# Fitting an antibody to a charged helical surface

A surface that mixes greasy side chains with acids and bases poses a double problem: a binder must cover the nonpolar parts without stranding charges away from water. The target here, a DUF721 domain-containing protein from Bacteroidia, presented such a site, built mostly from helices.

Target sequence: MYRDDRNRYNNTKSLQEILSDIVDSPALSRGIKESRAIQAWPIVLGPSVARITTQVKFYKGVLYVNLNSSIIRSELLMHKTKIIESLNREAGGKVVYDLVIR

Starting antibody Fv: VH: EVKLVESGGGLVAPGGSLKLSCAASGFDFDAYTMSWVRQTPEKRLEWVAYIEVIFGDGYYPDTVKGRFTISRDNAKNTLYLQMSSLKSEDTAIYYCIRLSFGDAYWGQGTTLTVSS VL: DVLMTQTPLSLPVSLGDQASISCRSSQTLDASNGGRLLEWYLQKPGQSPKLLIYRTSNRASGVPDRFSGSGSGTDFTLKISRVEAEDLGVYYCFQRLLDFRTFGGGTKLEIK

In silico complex, binder last:
């Protein structure tokens, strides 16, 4: 988890908060994590890369992106580890385990 | 503890320039997108810039594009906003912000006044 | 640019009342991936804004459950089920659509 315990409103957990943790089970949280991972791509990489991105898909912890620029694809591949780290920071948790740039 | 401390605000004549700084600590600065948001005297909040992580490219609304430049120095954990061709409508408190899903950390702000 | 319109501009309440604040965008905030990138912030006097709600309806950590967000398309609502004194201040909606990031004009929640 990337967050430290948040100081704002950092009080005893309610029953609703405990039940929310249960809803975040691996099976249920996959759909939520997929949405966060897909949404994080254009945010982390910015509009210039987003415009040349033709597809963003997420499957079993892997984010697949297709780019229509071989030069940018090569540059992004050199930063793969940093991109994965930044995607997970944006998503608020370890969601992306690998990145495939096509 | 995430901490963001802005500095460099002041009084500037119209047409002038000023560079704001934001010292960041308590997190892996180089892994986060960073933003500047300003609050006008009328209490309106306006996004003015963000910087992406990989290439360091900045993005701006039309109101400041061409006049403002966001940049970062990851070795110093510092975010910058270079402002030029300042106008009276740029008068505001400028906040340094780290945004992510479920998190928002704002600095205390630094005040720019552009007097006509 | 995406314009965000908040109503009302001022909302006088008695403590314990329900409060409802509206935010309307000039473009749909529905994303094809099912996410709506709309947030709500509260700014108390003398403080920087603090995040209350993200992605339309998710409460940020530590935010009491009397705050709830909802909406889709262009229409979004923040509700406070029982207003307390600590809830007073200015509320802002905020959208993070890909090329545009826009705050609403603010709603001041104050004692009647």
């Amino acid at each position: 988890m990337y967050r430290d315990d948040r100081n704002r409103y950092n009080n005893t957990k309610s029953l609703q908060e405990i039940l929310s943790d249960i809803v975040d089970s691996p099976a249920l949280s996959r759909g939520i994590k997929e949405s966060r991972a897909i949404q994080a791509w254009p945010i982390v990489l910015g509009p210039s890369v987003a415009r040349i991105t033709t597809q963003v898909k997420f499957y079993k912890g892997v984010l697949y992106v297709n780019l229509n620029s071989s030069i940018i694809r090569s540059e992004l591949l050199m930063h793969k580890t940093k991109i994965i780290e930044s995607l997970n920071r944006e998503a608020g948790g370890k969601v992306v385990y690998d990145l495939v740039i096509r | 503890e995430v901490k963001l401390v802005e500095s460099g605000g002041g009084l500037v004549a119209p047409g002038g320039s000023l560079k704001l700084s934001c010292a960041a600590s308590g997190f892996d600065f180089d892994a986060y997108t960073m933003s500047w948001v300003r609050q006008t005297p009328e209490k309106r909040l306006e996004w003015v810039a963000y910087i992406e992580v990989i290439f360091g490219d900045g993005y701006y609304p039309d109101t400041v594009k061409g006049r403002f430049t966001i940049s970062r120095d990851n070795a110093k954990n510092t975010l910058y906003l270079q402002m030029s061709s300042l106008k009276s409508e740029d008068t505001a408190i400028y906040y340094c912000i780290r945004l992510s899903f479920g998190d928002a950390y704002w600095g205390q702000g630094t005040t720019l006044t552009v007097s006509s | 640019d995406v314009l965000m319109t908040q109503t009302p501009l001022s909302l006088p309440v008695s403590l314990g009342d329900q409060a409802s604040i509206s935010c309307r965008s000039s473009q749909t905030l529905d994303a094809s991936n099912g996410g709506r990138l709309l947030e709500w912030y509260l700014q108390k006097p003398g403080q920087s804004p603090k995040l209350l709600i993200y992605r339309t309806s998710n409460r940020a950590s530590g935010v009491p459950d009397r705050f709830s967000g909802s909406g889709s398309g262009t229409d979004f609502t923040l509700k406070i089920s029982r207003v307390e004194a600590e809830d007073l201040g200015v509320y802002y909606c905020f959208q993070r659509l890909l090329d545009f990031r826009t705050f609403g004009g603010g709603t001041k929640l104050e004692i009647k």

All structures were predicted, and the binding outcomes were computed from their interfaces rather than measured. Each round applied swaps to the template, the best design so far. Antibody residues are marked heavy or light, and unmarked residues belong to the target. Numbering runs sequentially along each chain.

## 1. Heavy Ile54→Gln / light Leu98→Asn

Together these swaps gave a large predicted loss. Heavy Ile54, in CDR-H2, had nestled among Leu45, His79, Lys82 and Ile83, while light Leu98, in CDR-L3, had rested on Pro42. Polar amides probably suited these nonpolar contacts poorly, but the variant could not be placed reliably, and neither swap was tested alone.

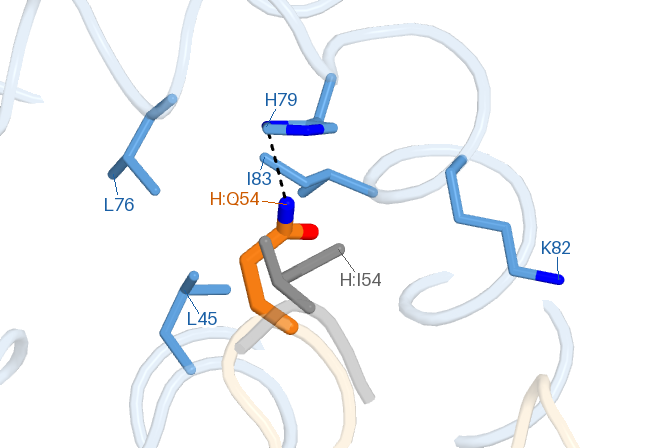
Heavy Ile54→Gln near Leu45, His79, Lys82 and Ile83, with the old side chain gray, the new one orange and target residues blue. These views use one predicted model apiece and draw its polar contacts as dashes; the text follows the consensus of the predictions, so the two can differ.

## 2. Heavy Tyr59→Leu

Computed binding went down. This CDR-H2 tyrosine had lain against Gly46 and Pro47 and hydrogen-bonded to Ser48. Leucine, lacking both ring and hydroxyl, kept only Pro47, which suggests that this template needed a fuller hold on that stretch.

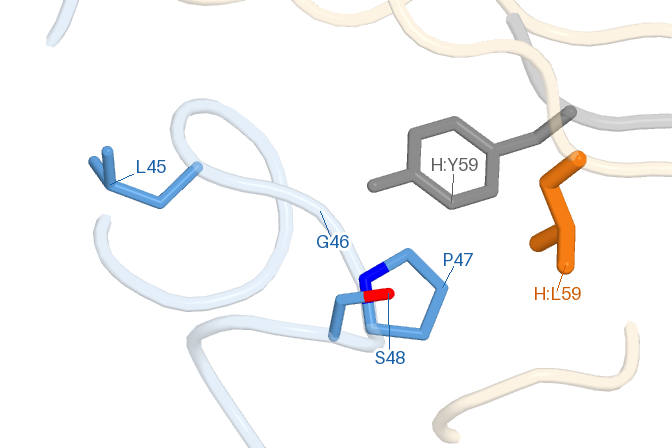
Heavy Tyr59→Leu beside Gly46, Pro47 and Ser48.

## 3. Light Leu37→His

This CDR-L1 swap was predicted to be very harmful. The leucine had only grazed Gln39 and Ile43, and the variant had no dependable binding arrangement, so the contacts did not explain the result.

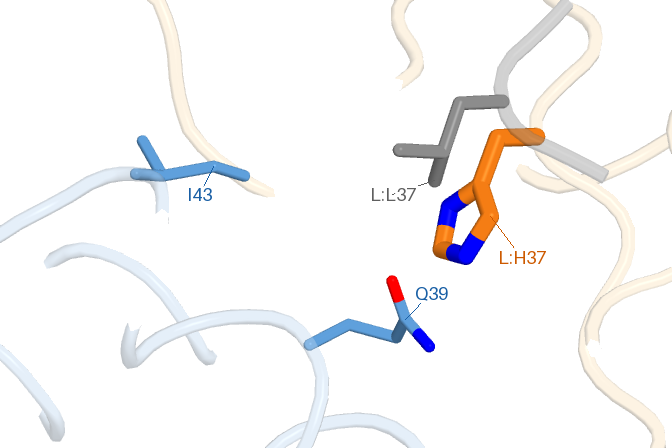
Light Leu37→His with Gln39 and Ile43.

## 4. Heavy Asp103→Leu / light Ser61→Leu

The pair brought a predicted loss. Neither original residue had touched the target consistently. Heavy Leu103 now met Gln16 and light Leu61 met Leu19, but the antibody shifted, losing the packing of heavy Ala31 against Glu85 and heavy Val53 against Ser86. The new contacts apparently did not repay that disturbance.

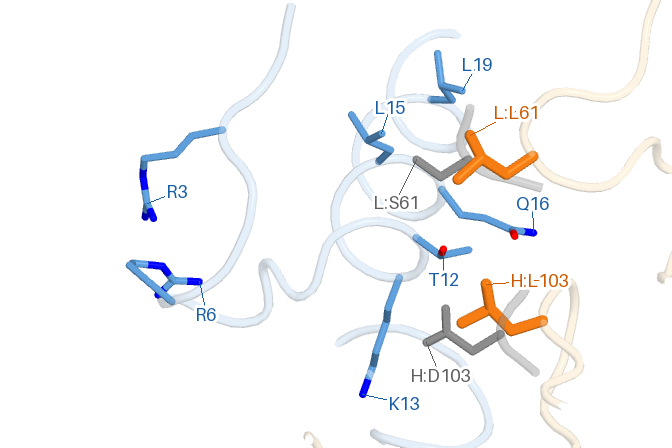
Heavy Asp103→Leu / light Ser61→Leu with target residues including Gln16 and Leu19.

## 5. Light Arg101→Trp

Computed binding fell. The CDR-L3 arginine had merely brushed Ile43. A bulky indole may have crowded neighboring loops, but the modelled complex was too uncertain to show a cause.

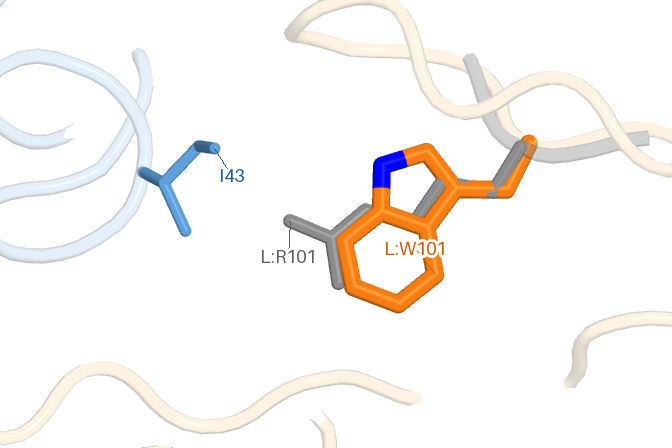
Light Arg101→Trp near Ile43, overlaid on the template's pose.

## 6. Heavy Tyr59→His / light Gly35→Pro

A large predicted loss followed. Heavy Tyr59 had held Gly46, Pro47 and Ser48, whereas light Gly35 had scarcely reached Gln39. Histidine has less reach than tyrosine, and proline forbids many backbone shapes open to glycine. Either could have mattered, and no trustworthy pose emerged.

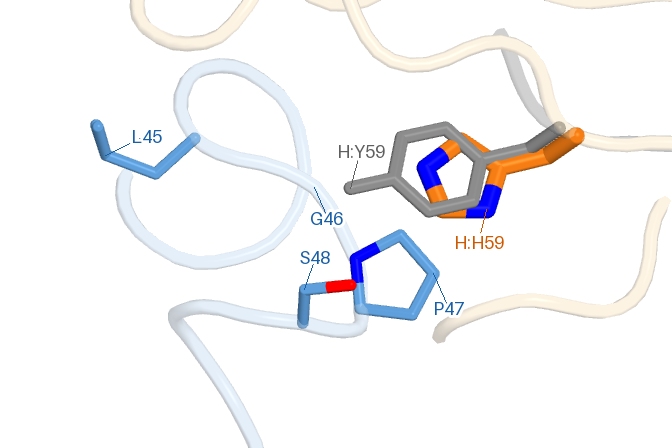
Heavy Tyr59→His near Gly46, Pro47 and Ser48, overlaid on the template's pose.

## 7. Heavy Ala31→Tyr

Computed binding went up sharply. The CDR-H1 alanine had touched Glu85 and made a backbone hydrogen bond to Ser86. Tyrosine kept both and added packing against Lys82 and Arg89, whose long side chains offer a ring plenty of surface. Heavy Asp28 also no longer sat near the like-charged Glu85. Broader packing and less repulsion plausibly both helped, and this variant became the template.

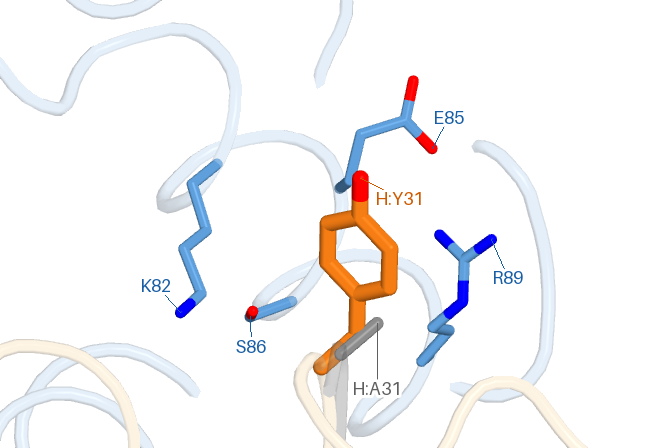
Heavy Ala31→Tyr among Lys82, Glu85, Ser86 and Arg89.

## 8. Light Gly34→Arg / light Leu37→Met

These CDR-L1 swaps were predicted to be harmful. Light Gly34 had made a backbone hydrogen bond to Ser35, and light Leu37 had leaned on Gln39. The arginine found no lasting partner, and the methionine only skimmed Arg6. The antibody also moved, costing heavy Phe101 its packing against Gln39, Ile43 and Glu90, a likely source of the damage.

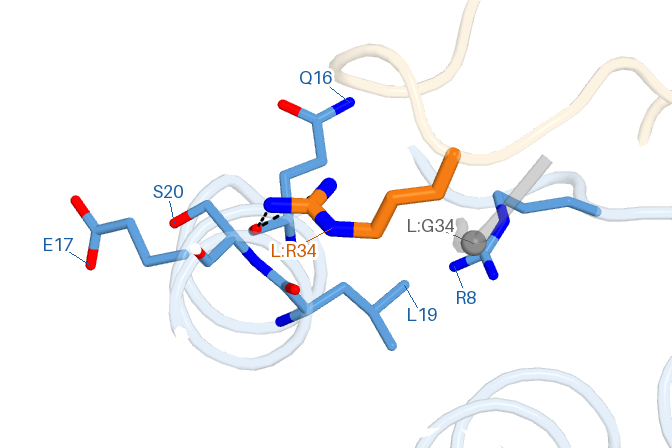
Light Gly34→Arg near Gln16, Glu17 and Ser20, with the old binder overlaid on the new pose.

## 9. Heavy Ile54→Arg / light Asp99→Glu

Computed binding dropped steeply. Light Glu99 preserved the aspartate's Pro47 contact and Arg51 salt bridge. Heavy Arg54 paired with Glu75 and hydrogen-bonded to His79, but gave up Leu45, Lys82 and Ile83. The likelier explanation was that new polar bonds could not replace this packing.

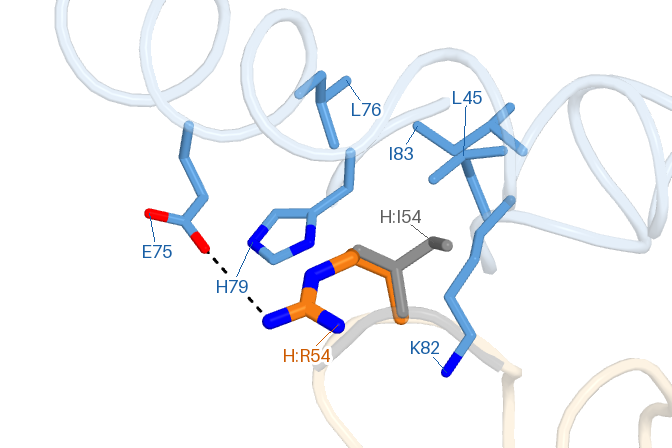
Heavy Ile54→Arg with Leu45, Glu75, His79 and Ile83.

## 10. Heavy Tyr50→Lys / heavy Tyr59→Phe

The result was a large predicted loss. Heavy Tyr50 had hydrogen-bonded to the Ile43 backbone, whereas lysine made no stable contact. Heavy Phe59 still covered Gly46 and Pro47 but had no hydroxyl for Ser48. The bond from light Gly35 to Gln39 and the salt bridge from light Asp99 to Arg51 vanished too, so the disruption spanned both chains.

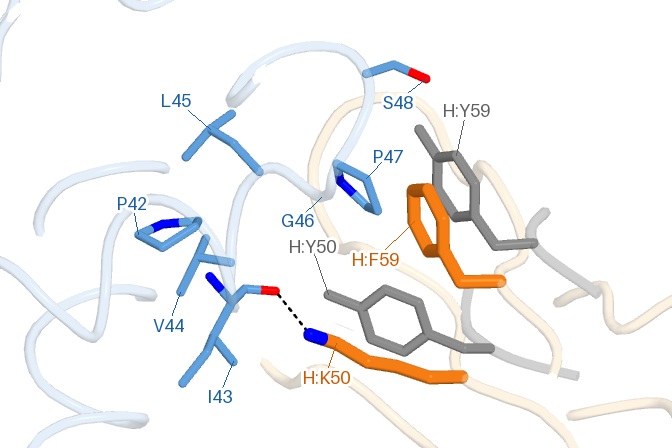
Heavy Tyr50→Lys / heavy Tyr59→Phe along the stretch from Pro42 to Ser48.

## 11. Heavy Tyr31→Lys / light Asp99→Lys

This combination was predicted to be strongly harmful. Heavy Lys31 gained a salt bridge to Glu85 but lost the ring's contact with Lys82. Light Lys99 stayed on Pro47, yet its reversed charge could not pair with Arg51. One new ion pair apparently fell short of what was surrendered.

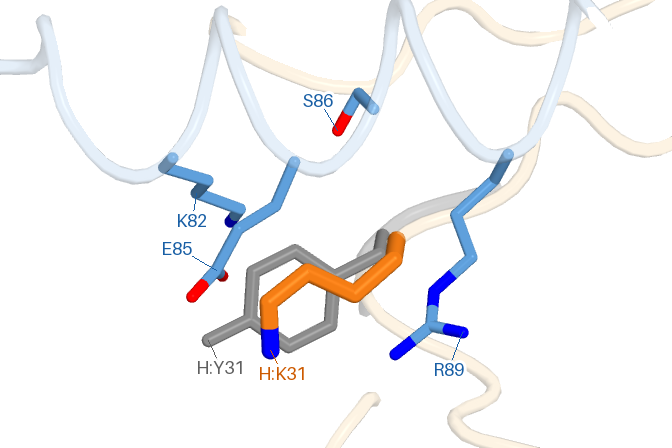
Heavy Tyr31→Lys beside Lys82, Glu85 and Arg89.

## 12. Heavy Tyr31→Ala / light Leu37→Pro

Computed binding went far down, and no reliable pose remained. The swaps removed the ring lying across Lys82, Glu85 and Arg89 and the leucine touching Gln39. Because the starting design had docked with heavy Ala31, the proline probably caused the loss of pose, perhaps by distorting CDR-L1.

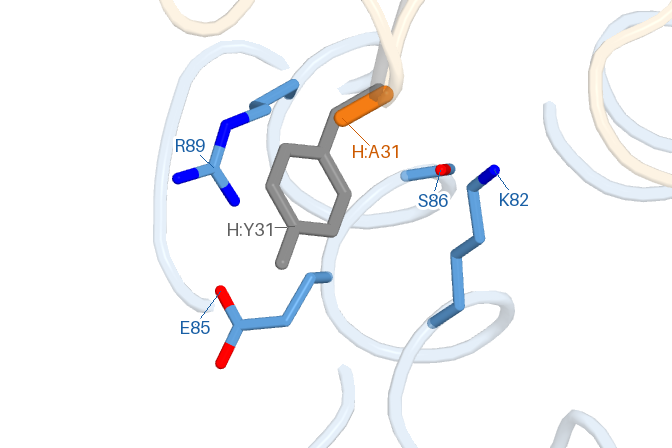
Heavy Tyr31→Ala near Lys82, Glu85 and Arg89, overlaid on the template's pose.

## 13. Heavy Val53→Ala / heavy Tyr59→Phe

The round ended in a predicted loss. Heavy Ala53 traded the valine's Val44 backbone bond and Ser86 packing for a backbone bond to Lys82, and heavy Phe59 again lacked the Ser48 bond. The pose shifted, bringing heavy Ile54 onto Val44 and heavy Phe55 onto His79 while breaking the bond from light Gly35 to Gln39. The extra packing seemingly did not compensate.

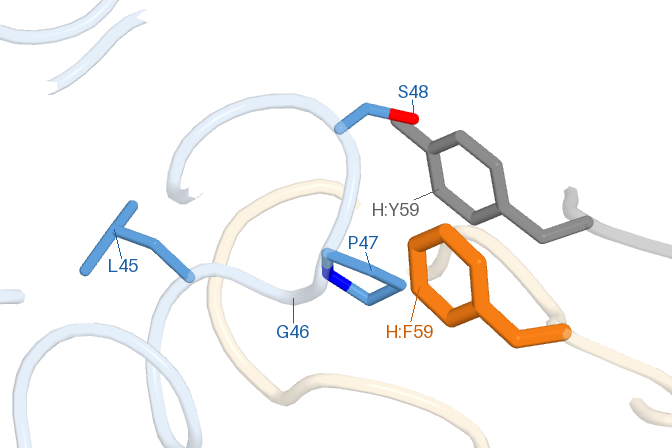
Heavy Tyr59→Phe with Gly46, Pro47 and Ser48.

## 14. Heavy Asp57→Glu / heavy Gly102→Thr

These swaps produced a predicted gain. Neither old residue had held a steady contact. Heavy Glu57, one methylene longer, hydrogen-bonded to Ser48, and heavy Thr102 in CDR-H3 lightly touched Arg36, Ala91 and Gly92. Neighboring heavy Phe101 also picked up Ala40. The credit could not be divided, and both swaps entered the template.

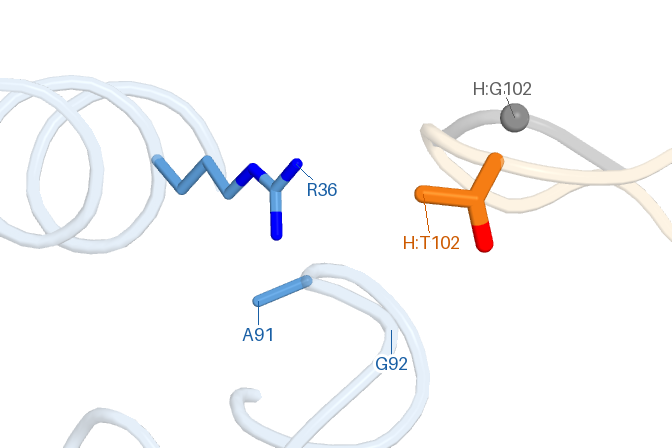
Heavy Gly102→Thr near Arg36, Ala91 and Gly92.

## 15. Heavy Val53→Pro / heavy Phe101→Ile

Computed binding rose. Heavy Pro53 exchanged packing on Lys82 and Ser86 for packing on Val44 and a backbone bond to Lys82. Heavy Ile101 kept the phenylalanine's contacts except Ala91 and added a second hydrogen bond to Glu90. Elsewhere, heavy Ile54 gained Val44, heavy Phe55 gained His79 and light Arg55 packed against Arg36. Proline may have steadied CDR-H2, or isoleucine may have let CDR-H3 sit closer. Both were carried forward.

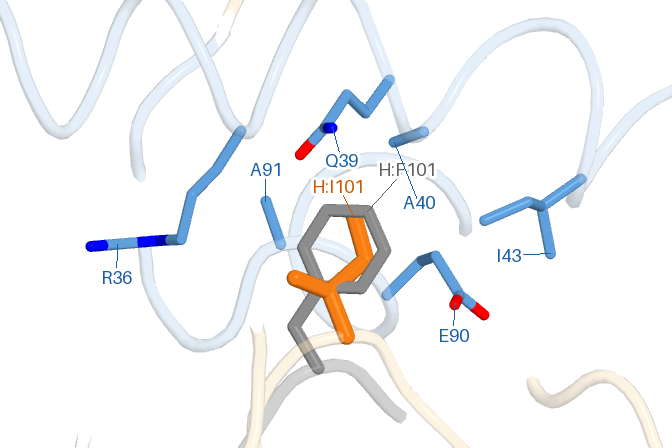
Heavy Phe101→Ile among Arg36, Gln39, Ala40, Ile43 and Glu90.

## 16. Heavy Ile54→Val / heavy Phe55→Gly

The predicted loss was large. Heavy Val54 retained His79 and Ile83 but let go of Val44, Leu45 and Lys82. Glycine erased the ring's contacts with Glu75, Leu76 and His79, and heavy Tyr59 lost its Ser48 bond. The trimmed loop tip was probably too small for this patch.

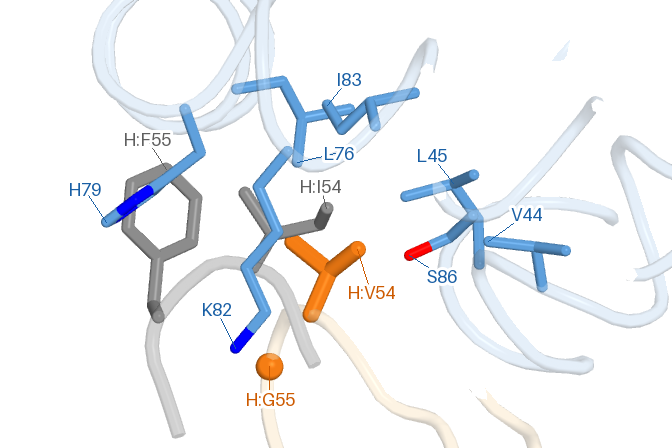
Heavy Ile54→Val / heavy Phe55→Gly with Val44, Leu45, Leu76, His79 and Ile83.

## 17. Heavy Tyr50→Trp

This swap was predicted to be harmless but no better, so the template stayed. The tyrosine had made only glancing contacts in this template, while tryptophan pressed against Ile43, Gly46 and Pro47. The contacts did not reveal why closer packing earned nothing.

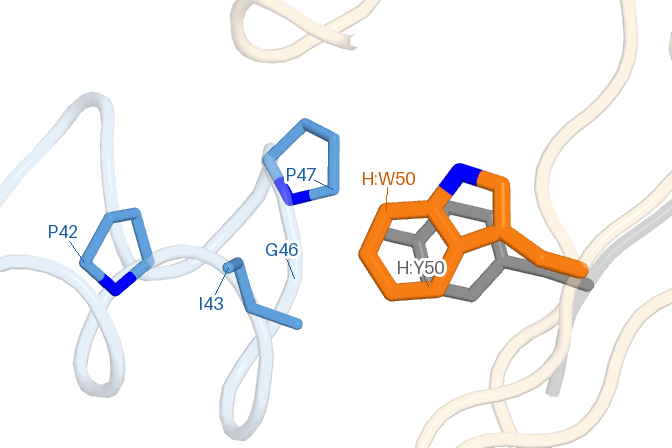
Heavy Tyr50→Trp beside Pro42, Ile43, Gly46 and Pro47.

## 18. Heavy Tyr59→Ser / light Gly35→Gln

Computed binding held about level, and the template was retained. Heavy Ser59 kept only Pro47, and light Gln35 kept the backbone bond to Gln39 but not Ser35. Meanwhile, heavy Glu52 covered Gly46, and heavy Glu57 met Pro47 and bonded to the Ser48 backbone. These neighbors may have stood in for the tyrosine, with help from a glutamate that was absent in round 2.

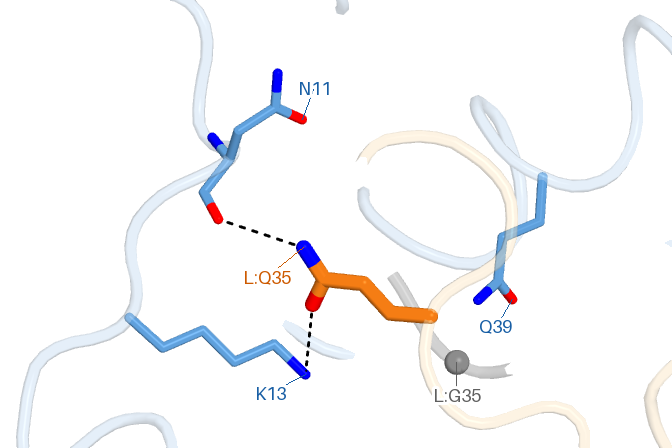
Light Gly35→Gln with Asn11, Lys13 and Gln39.

## The resulting design

The best design came from round 15 and carried heavy Ala31→Tyr / Val53→Pro / Asp57→Glu / Phe101→Ile / Gly102→Thr, with the light chain unchanged. It showed a large predicted gain over the start and a confidently modelled interface.

Final sequence: VH: EVKLVESGGGLVAPGGSLKLSCAASGFDFDYYTMSWVRQTPEKRLEWVAYIEPIFGEGYYPDTVKGRFTISRDNAKNTLYLQMSSLKSEDTAIYYCIRLSITDAYWGQGTTLTVSS VL: DVLMTQTPLSLPVSLGDQASISCRSSQTLDASNGGRLLEWYLQKPGQSPKLLIYRTSNRASGVPDRFSGSGSGTDFTLKISRVEAEDLGVYYCFQRLLDFRTFGGGTKLEIK

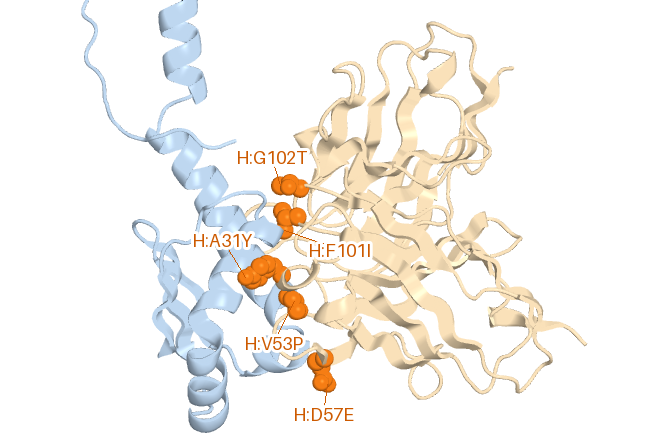
The final complex, with the target pale blue, the binder pale orange and side chains that differ from the start as orange spheres.

## What this target wants

The predictions favored tyrosine at heavy 31, spread across Lys82, Glu85 and Arg89, the only gain traced to a single swap. They also favored bulky nonpolar residues at heavy 54 and 55 for the patch around Leu45, Leu76, His79 and Ile83, and a hydrophobic residue at heavy 101 with its backbone bonded to Glu90. Heavy Pro53 with heavy Ile101, and heavy Glu57 with heavy Thr102, were supported only as pairs.

The stretch from Gly46 to Ser48 appeared to need cover, whether from heavy Tyr59 or its neighbors, and heavy 50 accepted tyrosine or tryptophan. The best model also retained salt bridges from heavy Asp28 to Arg89, light Arg96 to Glu90 and light Asp99 to Arg51.

The predictions, often from paired swaps, argued against making the CDR-H2 tip polar or small, reversing the charge at light 99, or replacing light Leu37 or light Arg101. They also disfavored new salt bridges or outlying contacts that came at the expense of established packing.